# Designing a nanobody against a bacterial YcgN family protein

The target was a bacterial cysteine cluster protein of the YcgN family, possibly a single domain of it.

Target sequence: MDKYFWEIKSLHEMTETEWESLCDGCSMCCLEKIEYEDTGEVLYTCVACMHLDITDCSCKEYKNRFISTNCKKITAENILDMKWLPDTCAYKTIAEGRSLEWWHPLISGDKNTIHDAGISISNIAISGKYIHPDDLESYVIQVN

Starting nanobody: EVQLVESGGGLVQAGGSLRLSCVASGIIRGLAGMAWYRQPPGNERDWVATIFGDNIKYADSVKGRFTVSRDNAKNTLYLQMNSLEPEDTATYYCWDFFRAIWGQGTLVTVSS

The two are predicted to dock like this:
């Protein structure tokens, strides 16, 4: 009978702590993307942001990520406009009224469940540290 | 709408082989991030393997016995299962990371 906070609160009613806890740590949004200005098409690459540790999906610049990187903050106001986000993103899942999957830390009680379940990009994406931006098109993977 | 349909399951003797297919139908531009899972009877869904771009990762329990491949022209993901054991008995599912969709599953039964 008890419901989770994301089942009873609107997105704007959540505290900052509650909002931040919705992130499942999959790190798909940390993949480098190519946006085509004339069509608005966004293609994902298999190259992860240079600040992401691809072994545990932690951001080395987390506190300063919106200042020193091209990272975009996901907010209640912009989530539905971020069409390029994978449909698996937990923020998009909640915003669209879908249920969180069993691997989510808020369901499992364990931050590592998503990695052990093979859902995150941990140890499968390529680090962006040594990839020149001009070469990104060689790493494109198809995403609708 | 996009749908995933698994096939190729069946009954096989221990030590045998099966090849599973996961076909994506609908309007789709390839299988960039996909995974195989399995659900043994009466148990939770277990991760089997993930393909992401050209990189593939396997669960320890299947490493060396199972091989994932992909044919983007046919929008098909494959799971080649060799040296099957009774513990591999499960319903096998494919998962699309970007579209958040599961297939319907295909049953594999490995008899001893």
């Amino acid at each position: 009978m008890d419901k989770y906070f994301w089942e009873i609160k609107s997105l704007h009613e959540m505290t900052e702590t509650e909002w931040e806890s919705l992130c499942d740590g999959c790190s798909m949004c940390c993949l480098e993307k190519i946006e085509y200005e004339d069509t608005g098409e966004v293609l994902y690459t298999c190259v992860a942001c240079m600040h992401l540790d691809i072994t545990d999906c932690s951001c080395k610049e987390y506190k300063n990520r919106f200042i020193s990187t091209n990272c975009k903050k996901i907010t209640a106001e912009n989530i539905l406009d971020m069409k390029w986000l994978p449909d698996t993103c937990a923020y998009k899942t909640i915003a669209e009224g879908r249920s969180l999957e069993w691997w989510h830390p808020l369901i499992s009680g364990d931050k590592n469940t998503i990695h052990d379940a093979g859902i995150s990009i941990s140890n499968i994406a390529i680090s962006g540290k040594y990839i020149h931006p001009d070469d990104l098109e060689s790493y494109v993977i198809q995403v609708n | 709408e996009v749908q995933l349909v698994e096939s190729g399951g069946g009954l096989v003797q221990a030590g045998g082989s099966l090849r599973l297919s996961c076909v994506a139908s609908g309007i789709i531009r390839g299988l960039a991030g996909m995974a195989w899972y399995r659900q043994p009877p009466g148990n939770e869904r277990d991760w089997v393997a993930t393909i992401f771009g050209d990189n593939i990762k396997y669960a320890d329990s299947v490493k060396g016995r199972f091989t994932v491949s992909r044919d983007n022209a046919k929008n098909t993901l494959y799971l080649q299962m060799n040296s099957l054991e009774p513990e591999d008995t499960a319903t096998y599912y494919c998962w699309d990371f970007f579209r958040a969709i599961w297939g319907q599953g295909t049953l594999v039964t490995v008899s001893s």

The site consisted mostly of loops. It included the target's hydrophobic Met28, Ile124 and Ile141, its acidic Glu41, and its loops around Thr88 and Gly118. Numbering runs sequentially along each chain, without an antibody scheme.

All structures here were modeled, and every binding effect is a prediction drawn from them, not a measurement. Each mutant was built from the working design, meaning the best nanobody so far.

## 1. Positions 55, 96 and 98

Given Asn55→His, Asp96→Lys and Phe98→Tyr, predicted binding dropped sharply, and no reliable pose emerged. Asn55 had hydrogen-bonded to the backbone of target Ile124, Asp96 had grazed target Thr88, and Phe98 had packed against target Met28, Tyr44, Pro86, Ile141 and Val143. A hydroxyl may have suited that greasy patch poorly, but the substitutions could not be separated.

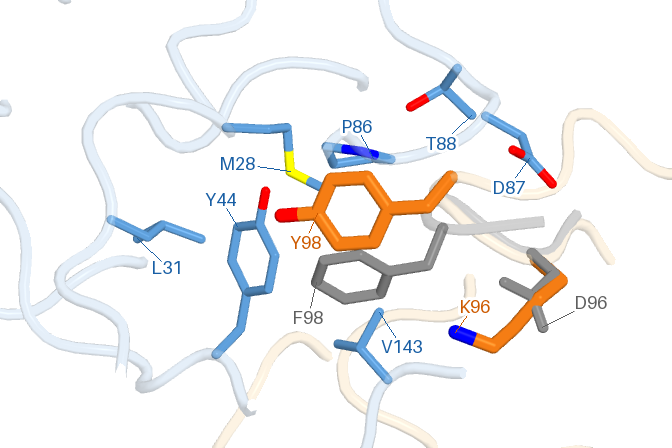
Phe98→Tyr and Asp96→Lys on the earlier pose near target Met28, Tyr44 and Thr88, with old side chains gray, new ones orange and target residues blue. Here and below, any dashes link polar atoms that lie close in one sampled model; the discussion ignores those that don't recur across predictions.

## 2. Positions 52, 57 and 99

Once Phe52→Met, Lys57→Arg and Arg99→Pro were made, the modeled interaction was severely undermined. Phe52 had lain against target Met28, Leu31, Cys46, Ile121, Ile124 and Ile141, while the other two residues were peripheral. The mutant could not be placed with confidence, and proline's constraint on CDR3 was only one possible cause.

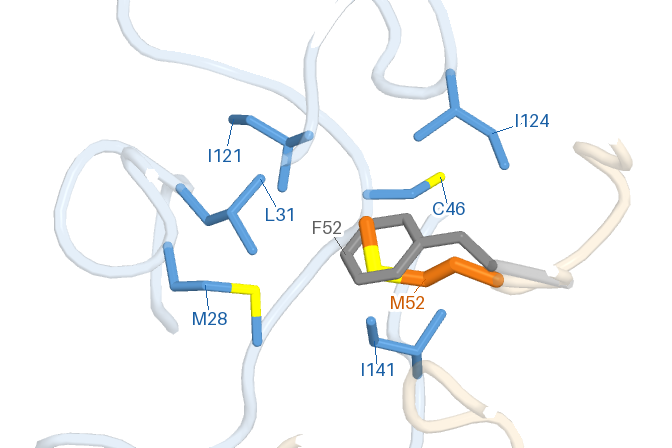
Phe52→Met on the earlier pose, among target Met28, Cys46, Ile124 and Ile141.

## 3. Position 97

Here Phe97→Tyr lowered predicted binding and left the pose uncertain. Phe97 had packed against target Met28 and Ile119, with its backbone hydrogen-bonded to target Thr88. The added hydroxyl may have made the ring too long for this space.

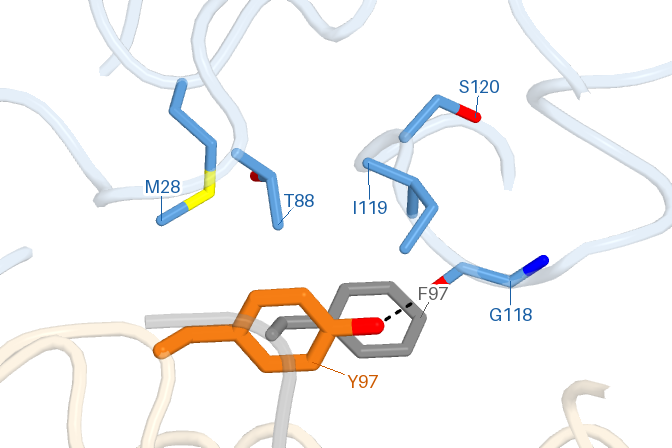
Phe97→Tyr beside target Met28, Thr88 and Ile119.

## 4. Position 52

In simulations of the complex, the Phe52→Leu mutant was predicted to bind more favorably, and it became the working design. Leucine kept target Cys46, Ile124 and Ile141, added Ala125, and gave up Met28, Leu31 and Ile121. A compact, branched side chain apparently fitted this hydrophobic surface better than the ring, despite reaching less of it.

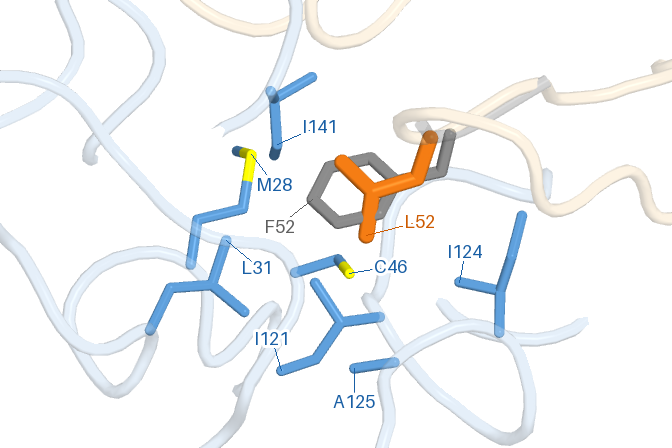
Phe52→Leu with target Cys46, Ile124, Ala125 and Ile141.

## 5. Positions 30, 50 and 55

With Gly30→Asn, Thr50→Asn and Asn55→Ser, predicted binding fell steeply, and no dependable complex was obtained. Gly30 had only brushed the target, but Thr50 and Asn55 had hydrogen-bonded to the backbone of target Gly118 and Ile124, respectively. Such bonds depend on exact reach, which the polar replacements may have lacked.

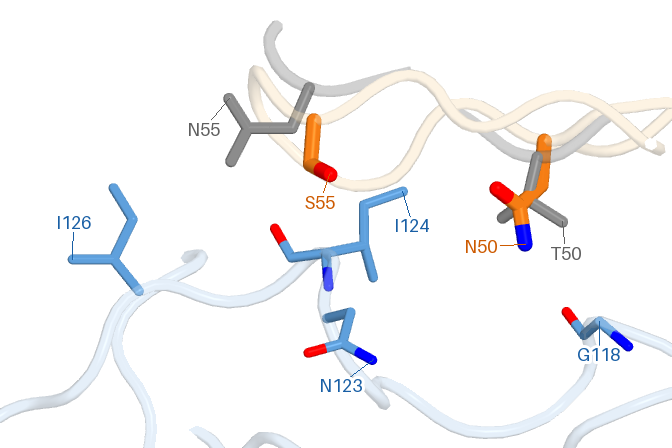
Thr50→Asn and Asn55→Ser on the earlier pose, near target Gly118 and Ile124.

## 6. Position 95

After Trp95→Ile, the computed interaction was weakened and the binding mode unresolved. The tryptophan had rested against target Thr88 and Trp103. Isoleucine is also hydrophobic, but probably could not cover the same surface as the broad indole.

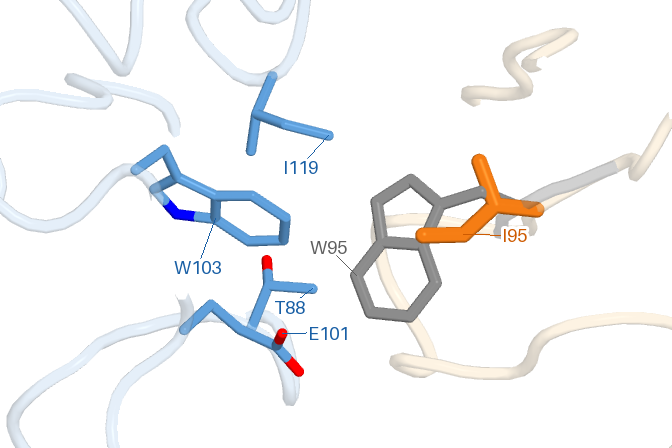
Trp95→Ile near target Thr88 and Trp103.

## 7. Positions 30, 31 and 53

Together, Gly30→Tyr, Leu31→Lys and Gly53→Asp greatly lowered predicted binding, leaving no trustworthy pose. The original residues had only skimmed target Ile141 or Gln142, so lost contacts explained little. Replacing glycines or introducing charges may have disturbed the nanobody's loops.

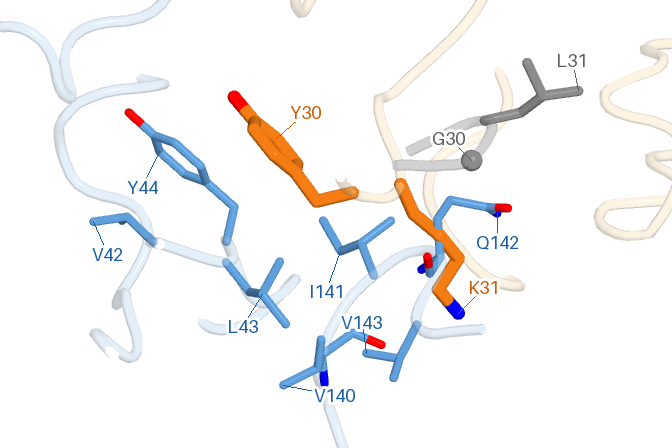
Gly30→Tyr and Leu31→Lys on the earlier pose, near target Ile141 and Gln142.

## 8. Position 56

The Ile56→Ala mutant was predicted to bind more favorably than the working design and replaced it. Both side chains made only marginal contact with target Ile124, so the contacts did not explain the gain.

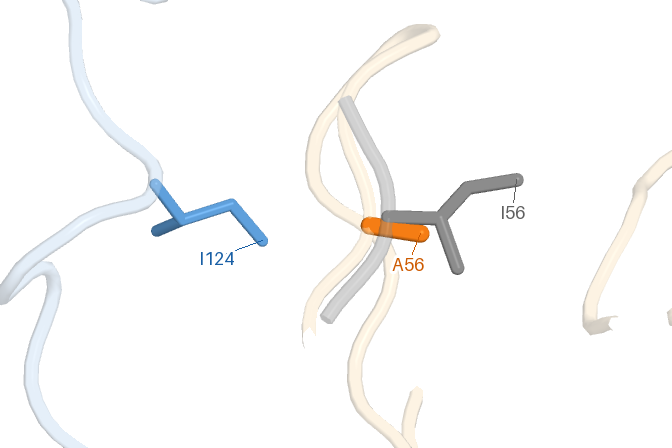
Ile56→Ala next to target Ile124.

## 9. Positions 29, 30 and 32

Predicted binding dropped heavily given Arg29→His, Gly30→Thr and Ala32→Pro. Arg29's salt bridge to target Glu41 and its packing on target Leu43 were lost, with histidine lying against target Asn144 instead. Thr30 stayed peripheral, Pro32 kept target Ile141 but traded Gln142 for Val143, and the nanobody's Leu52 lost target Cys46. The broken charge pair was a plausible contributor.

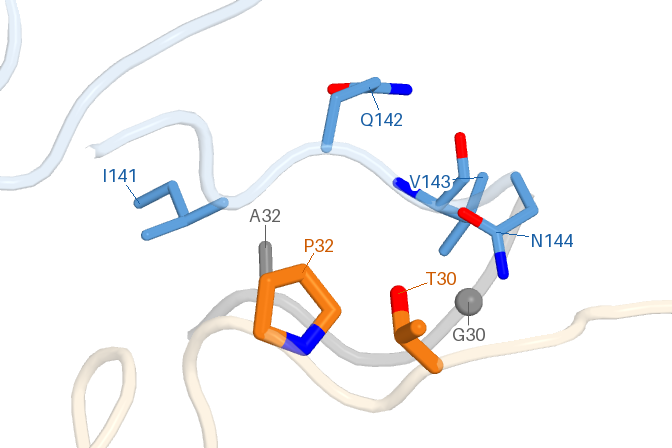
Ala32→Pro and Gly30→Thr along target Ile141 to Asn144.

## 10. Position 57

Once Lys57→Tyr was made, the predicted interaction was badly undermined, with no convincing placement. In the working design, Lys57 had by now settled against target Gly118 and Ile124 and hydrogen-bonded to the backbone of target Ser120 and Ser122. A rigid ring probably could not reproduce this use of a flexible chain and terminal amine.

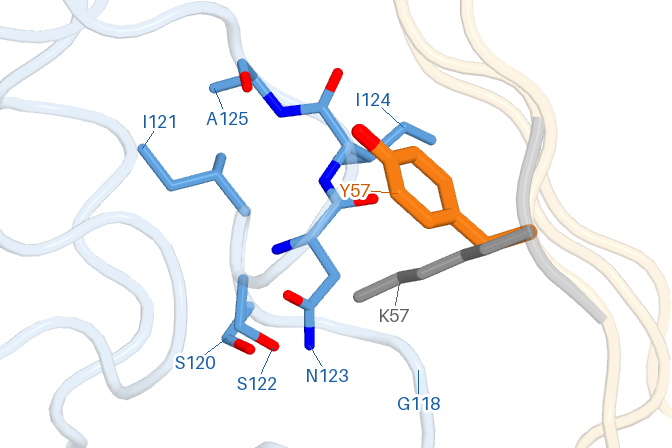
Lys57→Tyr on the earlier pose, near target Gly118, Ser120, Ser122 and Ile124.

## 11. Position 29

Here Arg29→Ile cut predicted binding sharply and left the complex poorly defined. Isoleucine might replace arginine's packing on target Leu43, but it cannot form a salt bridge with target Glu41. This single substitution suggested that a long, positive side chain mattered here.

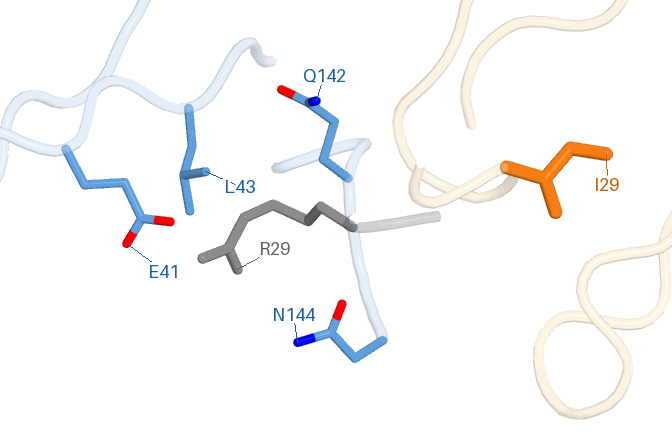
Arg29→Ile on the earlier pose, near target Glu41 and Leu43.

## 12. Position 99

In simulations, the Arg99→Tyr mutant was predicted to bind far less favorably than the working design, and it found no reliable pose. Arg99 had only grazed target Asp87. Attraction to that acidic residue may have helped, but the direct contact did not account for so large a loss.

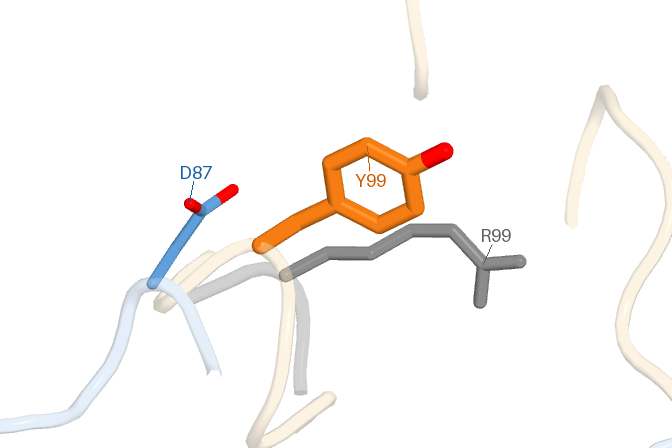
Arg99→Tyr on the earlier pose, near target Asp87.

## 13. Position 96

Given Asp96→Gln, computed binding fell markedly and the pose became uncertain. Asp96 had scarcely met target Thr88, so contacts again offered little explanation. The aspartate may have helped shape CDR3, which would also fit the earlier mutant carrying lysine here.

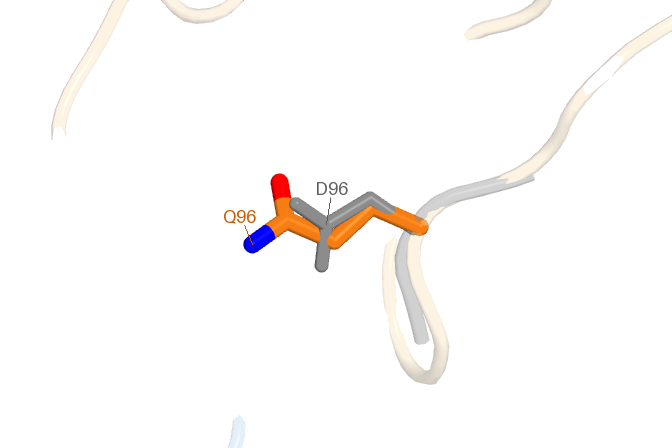
Asp96→Gln on the earlier pose, with no target residue close enough to draw.

## 14. Positions 29, 56 and 98

With Arg29→Thr, Ala56→Ser and Phe98→Tyr in place, the modeled interaction was greatly weakened, and no credible pose resulted. Threonine removed the charge that had paired with target Glu41, and tyrosine added a hydroxyl where Phe98 had met target Met28, Tyr44, Pro86 and Ile141. Position 56 had been peripheral. Losing Arg29 alone had already been costly, so the other substitutions could not be judged.

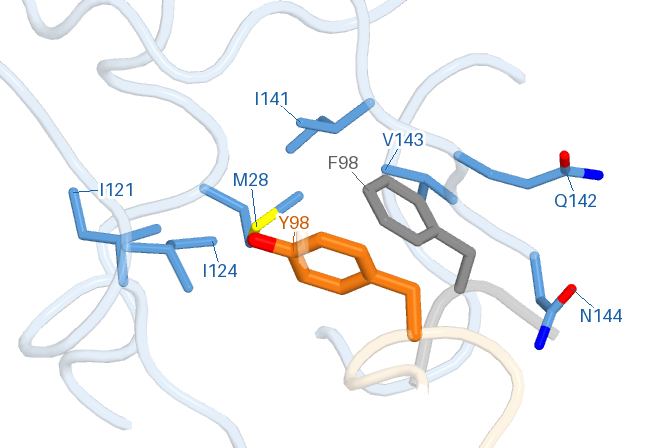
Phe98→Tyr near target Met28, Ile141 and Val143.

## 15. Positions 31, 33 and 97

Here Leu31→Ile, Gly33→Phe and Phe97→His raised predicted binding substantially, and the mutant became the working design. Gly33 had made no steady contact, whereas Phe33 packed against target Met28 and Ile121, both vacated earlier by Phe52→Leu. His97 retained the contacts with target Met28 and Thr88, and it also packed on target Ile119 and hydrogen-bonded to its backbone. Position 31 stayed at the margin of target Ile141. The added packing and hydrogen bond may both have helped, though no substitution was tested alone.

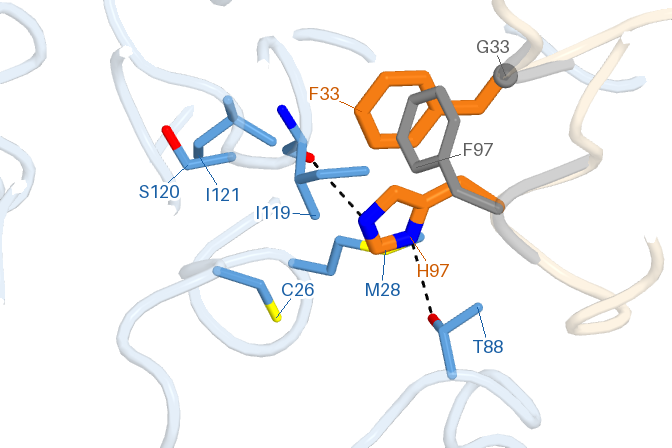
Phe97→His and Gly33→Phe with target Met28, Thr88, Ile119 and Ile121.

## 16. Position 97

The His97→Tyr mutant was computed to bind far less favorably and could not be positioned reliably. Histidine's compact ring had fitted against target Met28 and Ile119 while bonding to the latter's backbone. Tyrosine places its polar group farther out and, as when it replaced phenylalanine, was probably too long.

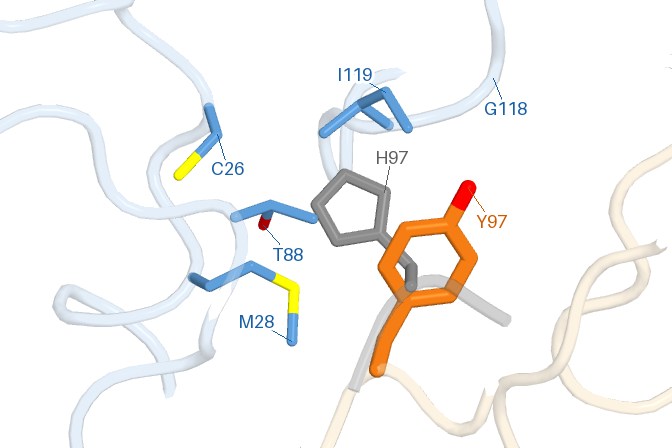
His97→Tyr near target Met28, Thr88 and Ile119.

## The resulting design

Mutant 15 was the best overall, with a confidently modeled interface and far better predicted binding than the start. It carried Leu31→Ile, Gly33→Phe, Phe52→Leu, Ile56→Ala and Phe97→His.

Final nanobody: EVQLVESGGGLVQAGGSLRLSCVASGIIRGIAFMAWYRQPPGNERDWVATILGDNAKYADSVKGRFTVSRDNAKNTLYLQMNSLEPEDTATYYCWDHFRAIWGQGTLVTVSS

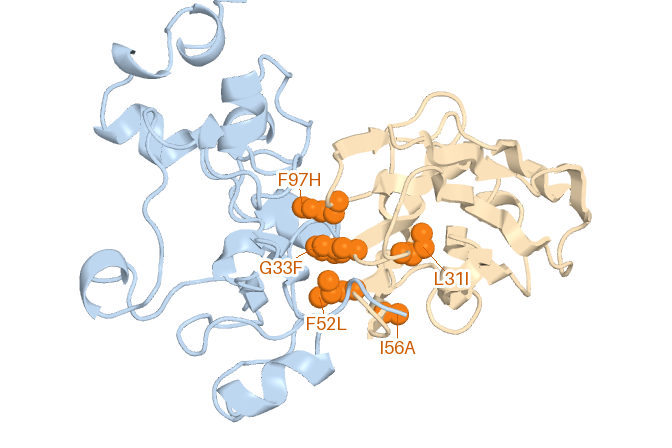
The final complex, with the target pale blue, the nanobody pale orange and side chains that differ from the start as orange spheres.

## What the target wants from a binder

The predictions favored hydrophobic side chains of matched size: Leu52 against target Cys46, Ile124 and Ile141, and the broad Trp95 against target Thr88 and Trp103. The best design also surrounded target Met28 with Phe33, His97 and Phe98, although their separate contributions were not established.

The models also favored precisely placed polar groups. Arg29 paired with target Glu41, while Thr50, Asn55, Lys57 and His97 hydrogen-bonded to the backbone between target Gly118 and Ile124. Of these, single substitutions supported Arg29, Lys57 and His97. At the interface's edge, a small alanine was preferred to isoleucine at position 56.

The predictions argued against tyrosine at positions 57, 97 and 99, against shrinking Trp95, and against removing the charge of Arg29, Asp96 or Arg99. The last two hardly met the target, so sparse contact did not make a position safe to change.